Mutating a minibinder against FolD

The target is bifunctional protein FolD.

Target sequence: MTAELIDGKAIAQALRRRIAERVHALQERGVVPTLAVVLVGEDPASQVYVRNKVAACAEVGIRSRKYEFPADVTVERLLACIDALNGDAEVDGILVQLPLPPHIDETLVLERIAVAKDVDGFHAENVGRLVQGRECFWPCTPHGVMQLLAWEGIEPQGMDAVVVGRSNIVGKPMALMLLNAGATVTVAHSRTRELAAHTRRADLLVVAVGKPEFITAEMVKPGAVVIDVGINRLPDGRLVGDVAAEVREVASRITPVPGGVGPMTIAMLLENTLLAAQRRRGTAP

Starting binder sequence: SIDFNKMSDEELEEFIREYMEDLMKEGSLSEEEVEEIEEAVKIVQKLLPDDNEFVFNLVLVNLIFGTTLGQILVAYRYSKFEEEQ

All structures and binding effects here come from computation, not measurement.

Q: What happens when the binder takes Ser28 to Glu, Phe54 to Glu, Gln71 to Lys and Glu82 to Gln?

A: Predicted affinity falls sharply, and the start remains the running best. Ser28, Gln71 and Glu82 originally make polar contacts with FolD's Lys9, Glu59 and Lys66, respectively. The candidate cannot be placed reliably, so the cause is unclear.

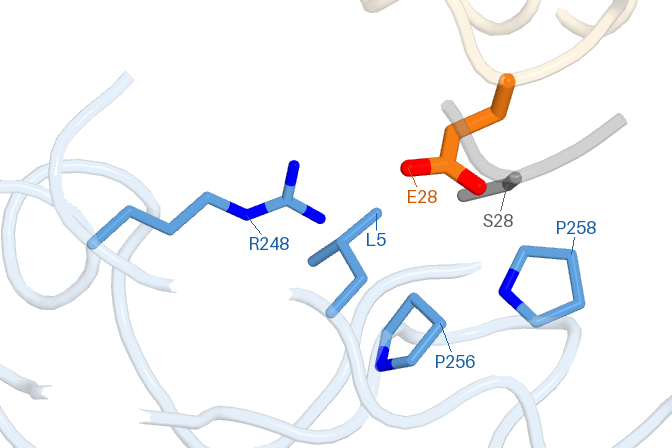
Ser28 to Glu, overlaid on the earlier pose near FolD's Pro256 and Pro258, with the old side chain gray, the new orange and target residues blue. These views use one predicted model apiece and draw its polar contacts as dashes; some don't hold up in repeat predictions, and the text doesn't count them.

Q: What about Glu26 to Asp, Leu63 to Tyr, Thr67 to Gln and Ala75 to Trp?

A: This is a far poorer predicted binder and is dropped. Leu63, in helix 3, normally rests on FolD's Pro258. Bulkier side chains may crowd the interface, but there is no dependable pose to check.

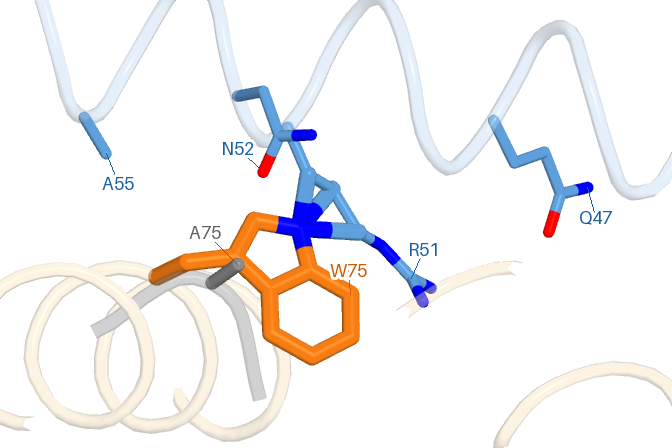
Ala75 to Trp beside FolD's Arg51 and Ala55.

Q: How do Glu26 to Gln, Phe65 to Tyr, Ser79 to Glu and Glu83 to Lys fare?

A: Predicted affinity rises, and all four join the running best. In helix 4, Glu79 forms salt bridges with FolD's Arg51 and Lys66, replacing serine's hydrogen bond to that arginine. Lys83 pairs with FolD's Glu68, though it also nears the like-charged Lys66. Positions 26 and 65 keep their contacts, so charge pairing plausibly helps.

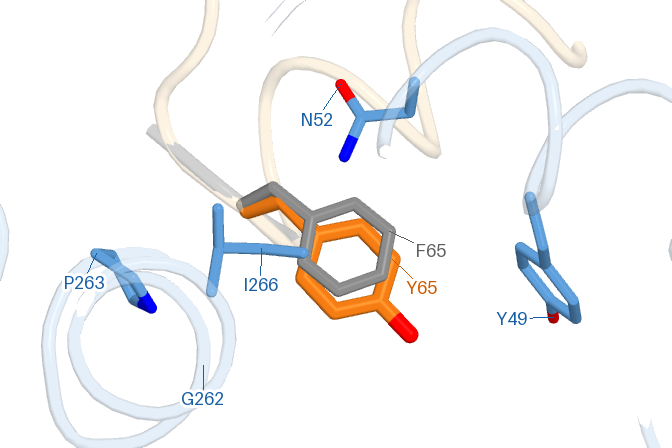
Phe65 to Tyr among FolD's Tyr49, Asn52 and Ile266.

Q: What follows from Leu60 to Ala, Leu63 to Asn and Tyr65 to His?

A: The candidate is predicted to bind much more weakly and is discarded. The original residues cover FolD's Leu239, Pro258 and Ile266. Smaller or more polar replacements probably suit that greasy surface badly, although their placement is uncertain.

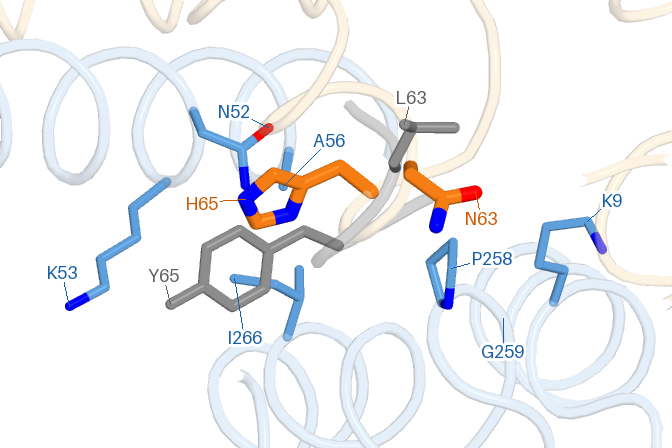
Tyr65 to His and Leu63 to Asn, overlaid on the earlier pose near FolD's Pro258 and Ile266.

Q: And Phe15 to Tyr with Asn57 to Glu?

A: The pair makes a better predicted binder and is kept. Phe15 only grazes the target, whereas tyrosine's hydroxyl can hydrogen bond to the backbone of FolD's Asp236. Glu57 turns a hydrogen bond with FolD's Arg233 into a salt bridge. Either could explain the gain.

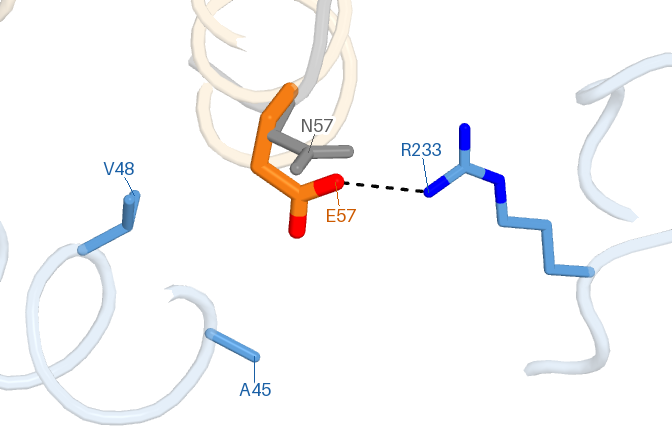
Asn57 to Glu beside FolD's Arg233.

Q: What do Tyr19 to Arg and Phe54 to Arg do?

A: Predicted affinity falls steeply, so neither stays. In helix 1, position 19 loses its hydrogen bond to the backbone of FolD's Leu239, and Asp22 loses its salt bridge to FolD's Arg238. The new arginines sit by the target's Arg238 and Arg51, suggesting repulsion.

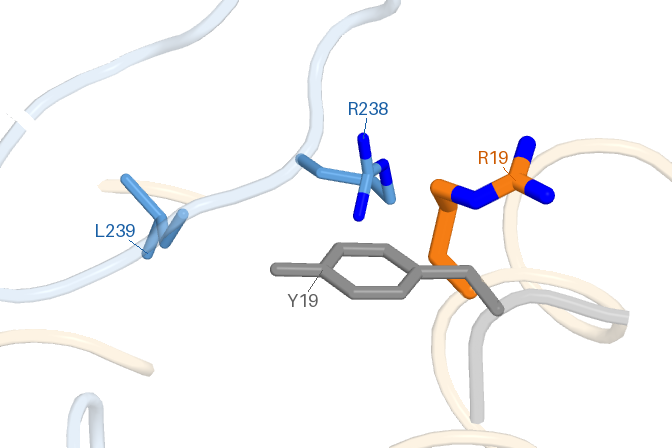
Tyr19 to Arg near FolD's Arg238 and Leu239.

Q: How about Leu60 to Val and Gln71 to Asp?

A: Predicted affinity is about unchanged, and the running best stands. Valine preserves leucine's packing against FolD's Arg233 and Leu239. Asp71 trades a hydrogen bond with FolD's Glu59 for a like-charge encounter, apparently at little cost.

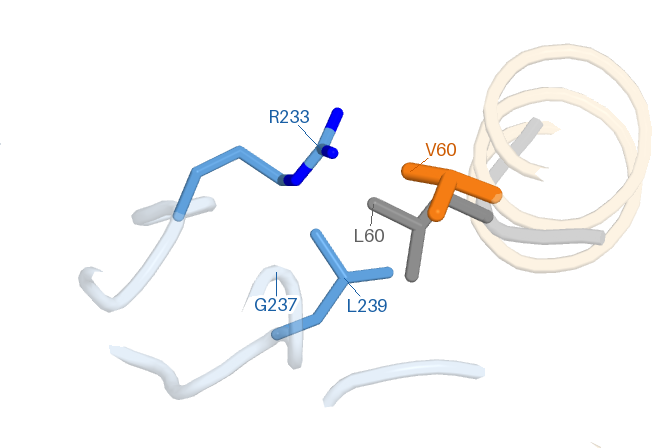
Leu60 to Val beside FolD's Arg233 and Leu239.

Q: What comes of Ser1 to Ile, Leu60 to Phe and Ile64 to Asn?

A: The result is a much poorer predicted binder, which is set aside. Ile1 settles against FolD's Pro235 and Phe60 keeps leucine's partners, but Asn64 loses touch with FolD's Leu239. A polar amide on this hydrophobic patch is a likely liability.

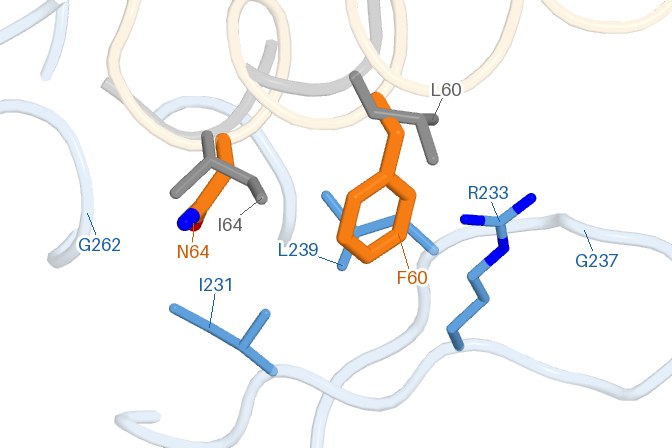
Ile64 to Asn and Leu60 to Phe near FolD's Ile231 and Leu239.

Q: Where do Gln26 to Phe, Val61 to Asn, Gly66 to Phe and Gln71 to Val lead?

A: Predicted affinity falls, and none is kept. Phe66 adds packing around FolD's Pro258 and Pro263, but positions 26 and 71 give up hydrogen bonds to its Arg248 and Glu59. Positions 61 and 65 also stop pressing on FolD's Asn52. These losses may outweigh the added surface.

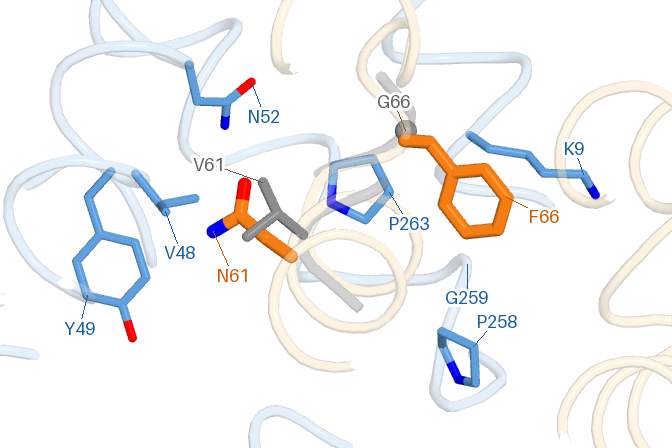
Gly66 to Phe and Val61 to Asn near FolD's Asn52, Pro258 and Pro263.

Q: What about Glu57 to Asp, Leu58 to Ala, Val61 to Ala and Ala75 to Trp?

A: This candidate is predicted to bind more weakly and is dropped. Asp57 retains the salt bridge, and position 75 shifts from FolD's Arg51 to its Val54 and Ala55. Ala61 gives up valine's packing against FolD's Val48, Tyr49 and Asn52, perhaps leaving a gap.

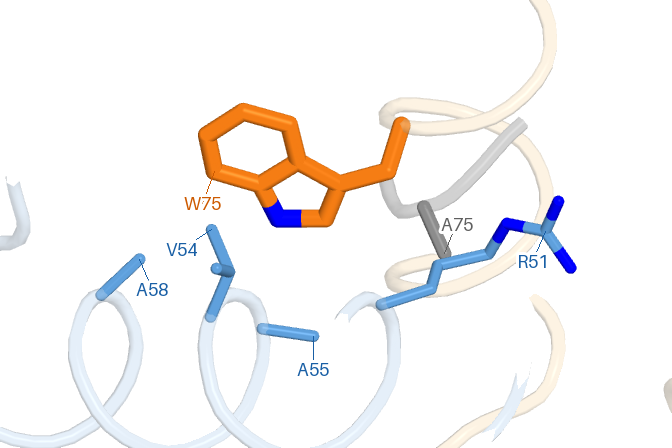
Ala75 to Trp near FolD's Arg51, Val54 and Ala55.

Q: How does the binder respond to Ser28 to Ile, Phe54 to Met and Val61 to Ser?

A: It is predicted to bind more tightly and becomes the running best. Loop residue 28 exchanges a backbone hydrogen bond to FolD's Lys9 for nonpolar contact with its Pro256 and Pro258. Met54 leaves FolD's Val48. Ser61 is small, like alanine, but hydrogen bonds to FolD's Asn52, which may repay the lost packing.

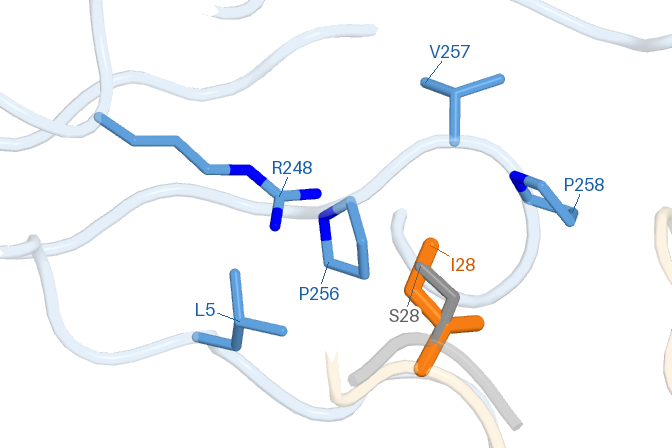
Ser28 to Ile beside FolD's Pro256 and Pro258.

Q: What happens with Ile2 to Leu, Leu29 to Val, Ser61 to Gly and Leu63 to Phe?

A: Predicted affinity falls a long way, leaving the running best unchanged. Despite new polar contacts elsewhere, Gly61 loses the bond to FolD's Asn52, and Ile64 comes off FolD's Ile231. Glycine may loosen helix 3, while Phe63, still against FolD's Pro258, may be too bulky.

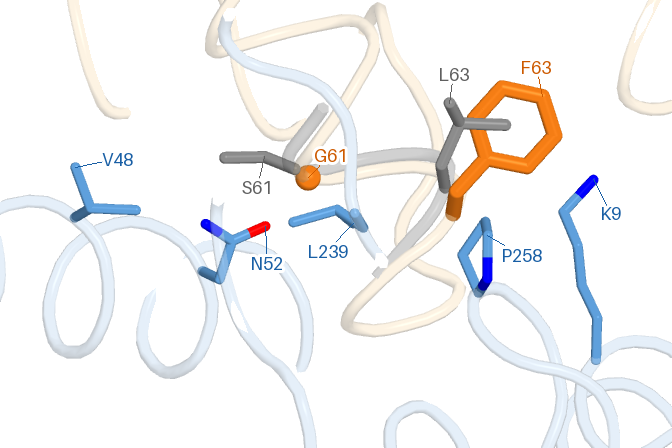
Leu63 to Phe and Ser61 to Gly near FolD's Pro258 and Asn52.

Q: And Ile28 to Met, Glu33 to Gln, Leu63 to Ala and Thr67 to Leu?

A: Together they give a far poorer predicted binder and are discarded. Gln33 loses the salt bridge to FolD's Lys9, positions 28 and 63 both leave its Pro258, and Leu67 lacks threonine's hydrogen bond to its Asn52. New contacts elsewhere seem not to compensate.

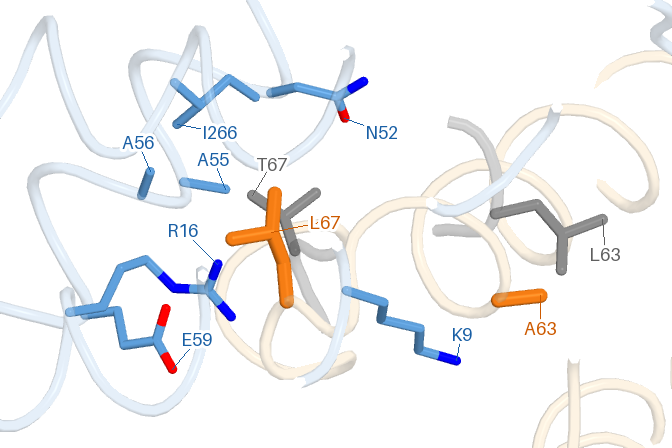
Thr67 to Leu and Leu63 to Ala near FolD's Lys9, Arg16 and Asn52.

Q: What do Ile28 to Val, Glu57 to Asn, Tyr65 to Phe and Thr67 to Val do?

A: Predicted affinity falls, so the running best holds. Val28 and Phe65 keep their packing, but Asn57 returns to a hydrogen bond with FolD's Arg233. Val67 resembles threonine in shape yet has no hydroxyl for FolD's Asn52. These polar losses are the likelier causes.

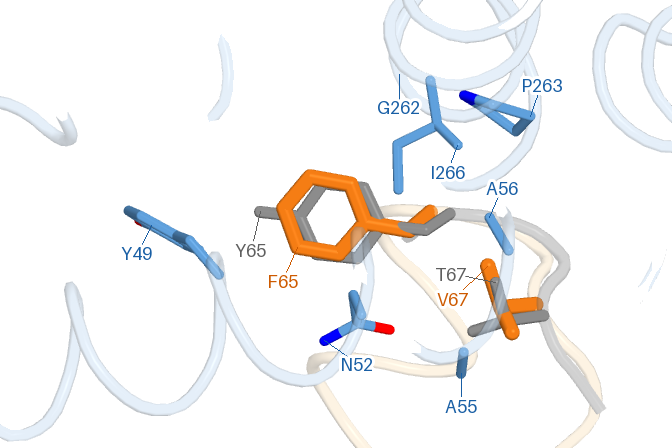
Tyr65 to Phe and Thr67 to Val near FolD's Tyr49, Asn52 and Ile266.

The overall best, a far better predicted binder than the start, carries Phe15 to Tyr, Glu26 to Gln, Ser28 to Ile, Phe54 to Met, Asn57 to Glu, Val61 to Ser, Phe65 to Tyr, Ser79 to Glu and Glu83 to Lys.

Final sequence: SIDFNKMSDEELEEYIREYMEDLMKQGILSEEEVEEIEEAVKIVQKLLPDDNEMVFELVLSNLIYGTTLGQILVAYRYEKFEKEQ

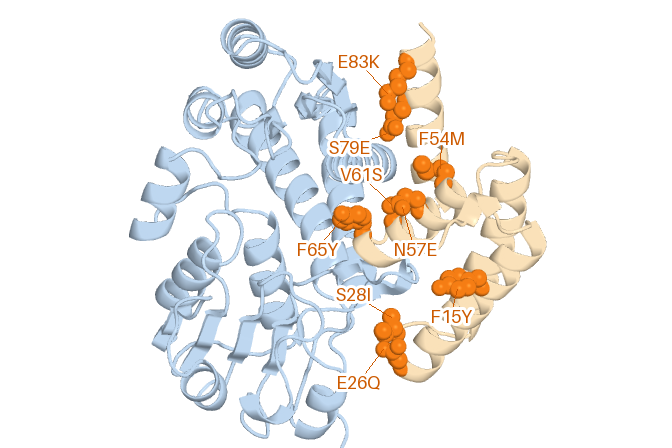
The final complex, with FolD pale blue, the binder pale orange and side chains that differ from the start as orange spheres.

No mutation is tested alone, so each position's preference is an inference. The predictions favor medium-sized aliphatic side chains on FolD's nonpolar patches: Ile28 and Leu63 against its Pro258, Ile64 against its Ile231 and Leu239, and leucine or valine at binder position 60. An aromatic ring at binder position 65 covers FolD's Tyr49 and Ile266.

Around that core, they favor acids at binder positions 22, 33, 57 and 79, facing FolD's Arg238, Lys9, Arg233 and Arg51. Hydroxyls fit too, with Tyr15 and Tyr19 reaching the target's backbone, and Ser61 and Thr67 reaching its Asn52. They disfavor candidates that replace Leu63, make binder position 64 polar, strip those hydroxyls or set arginines beside FolD's own.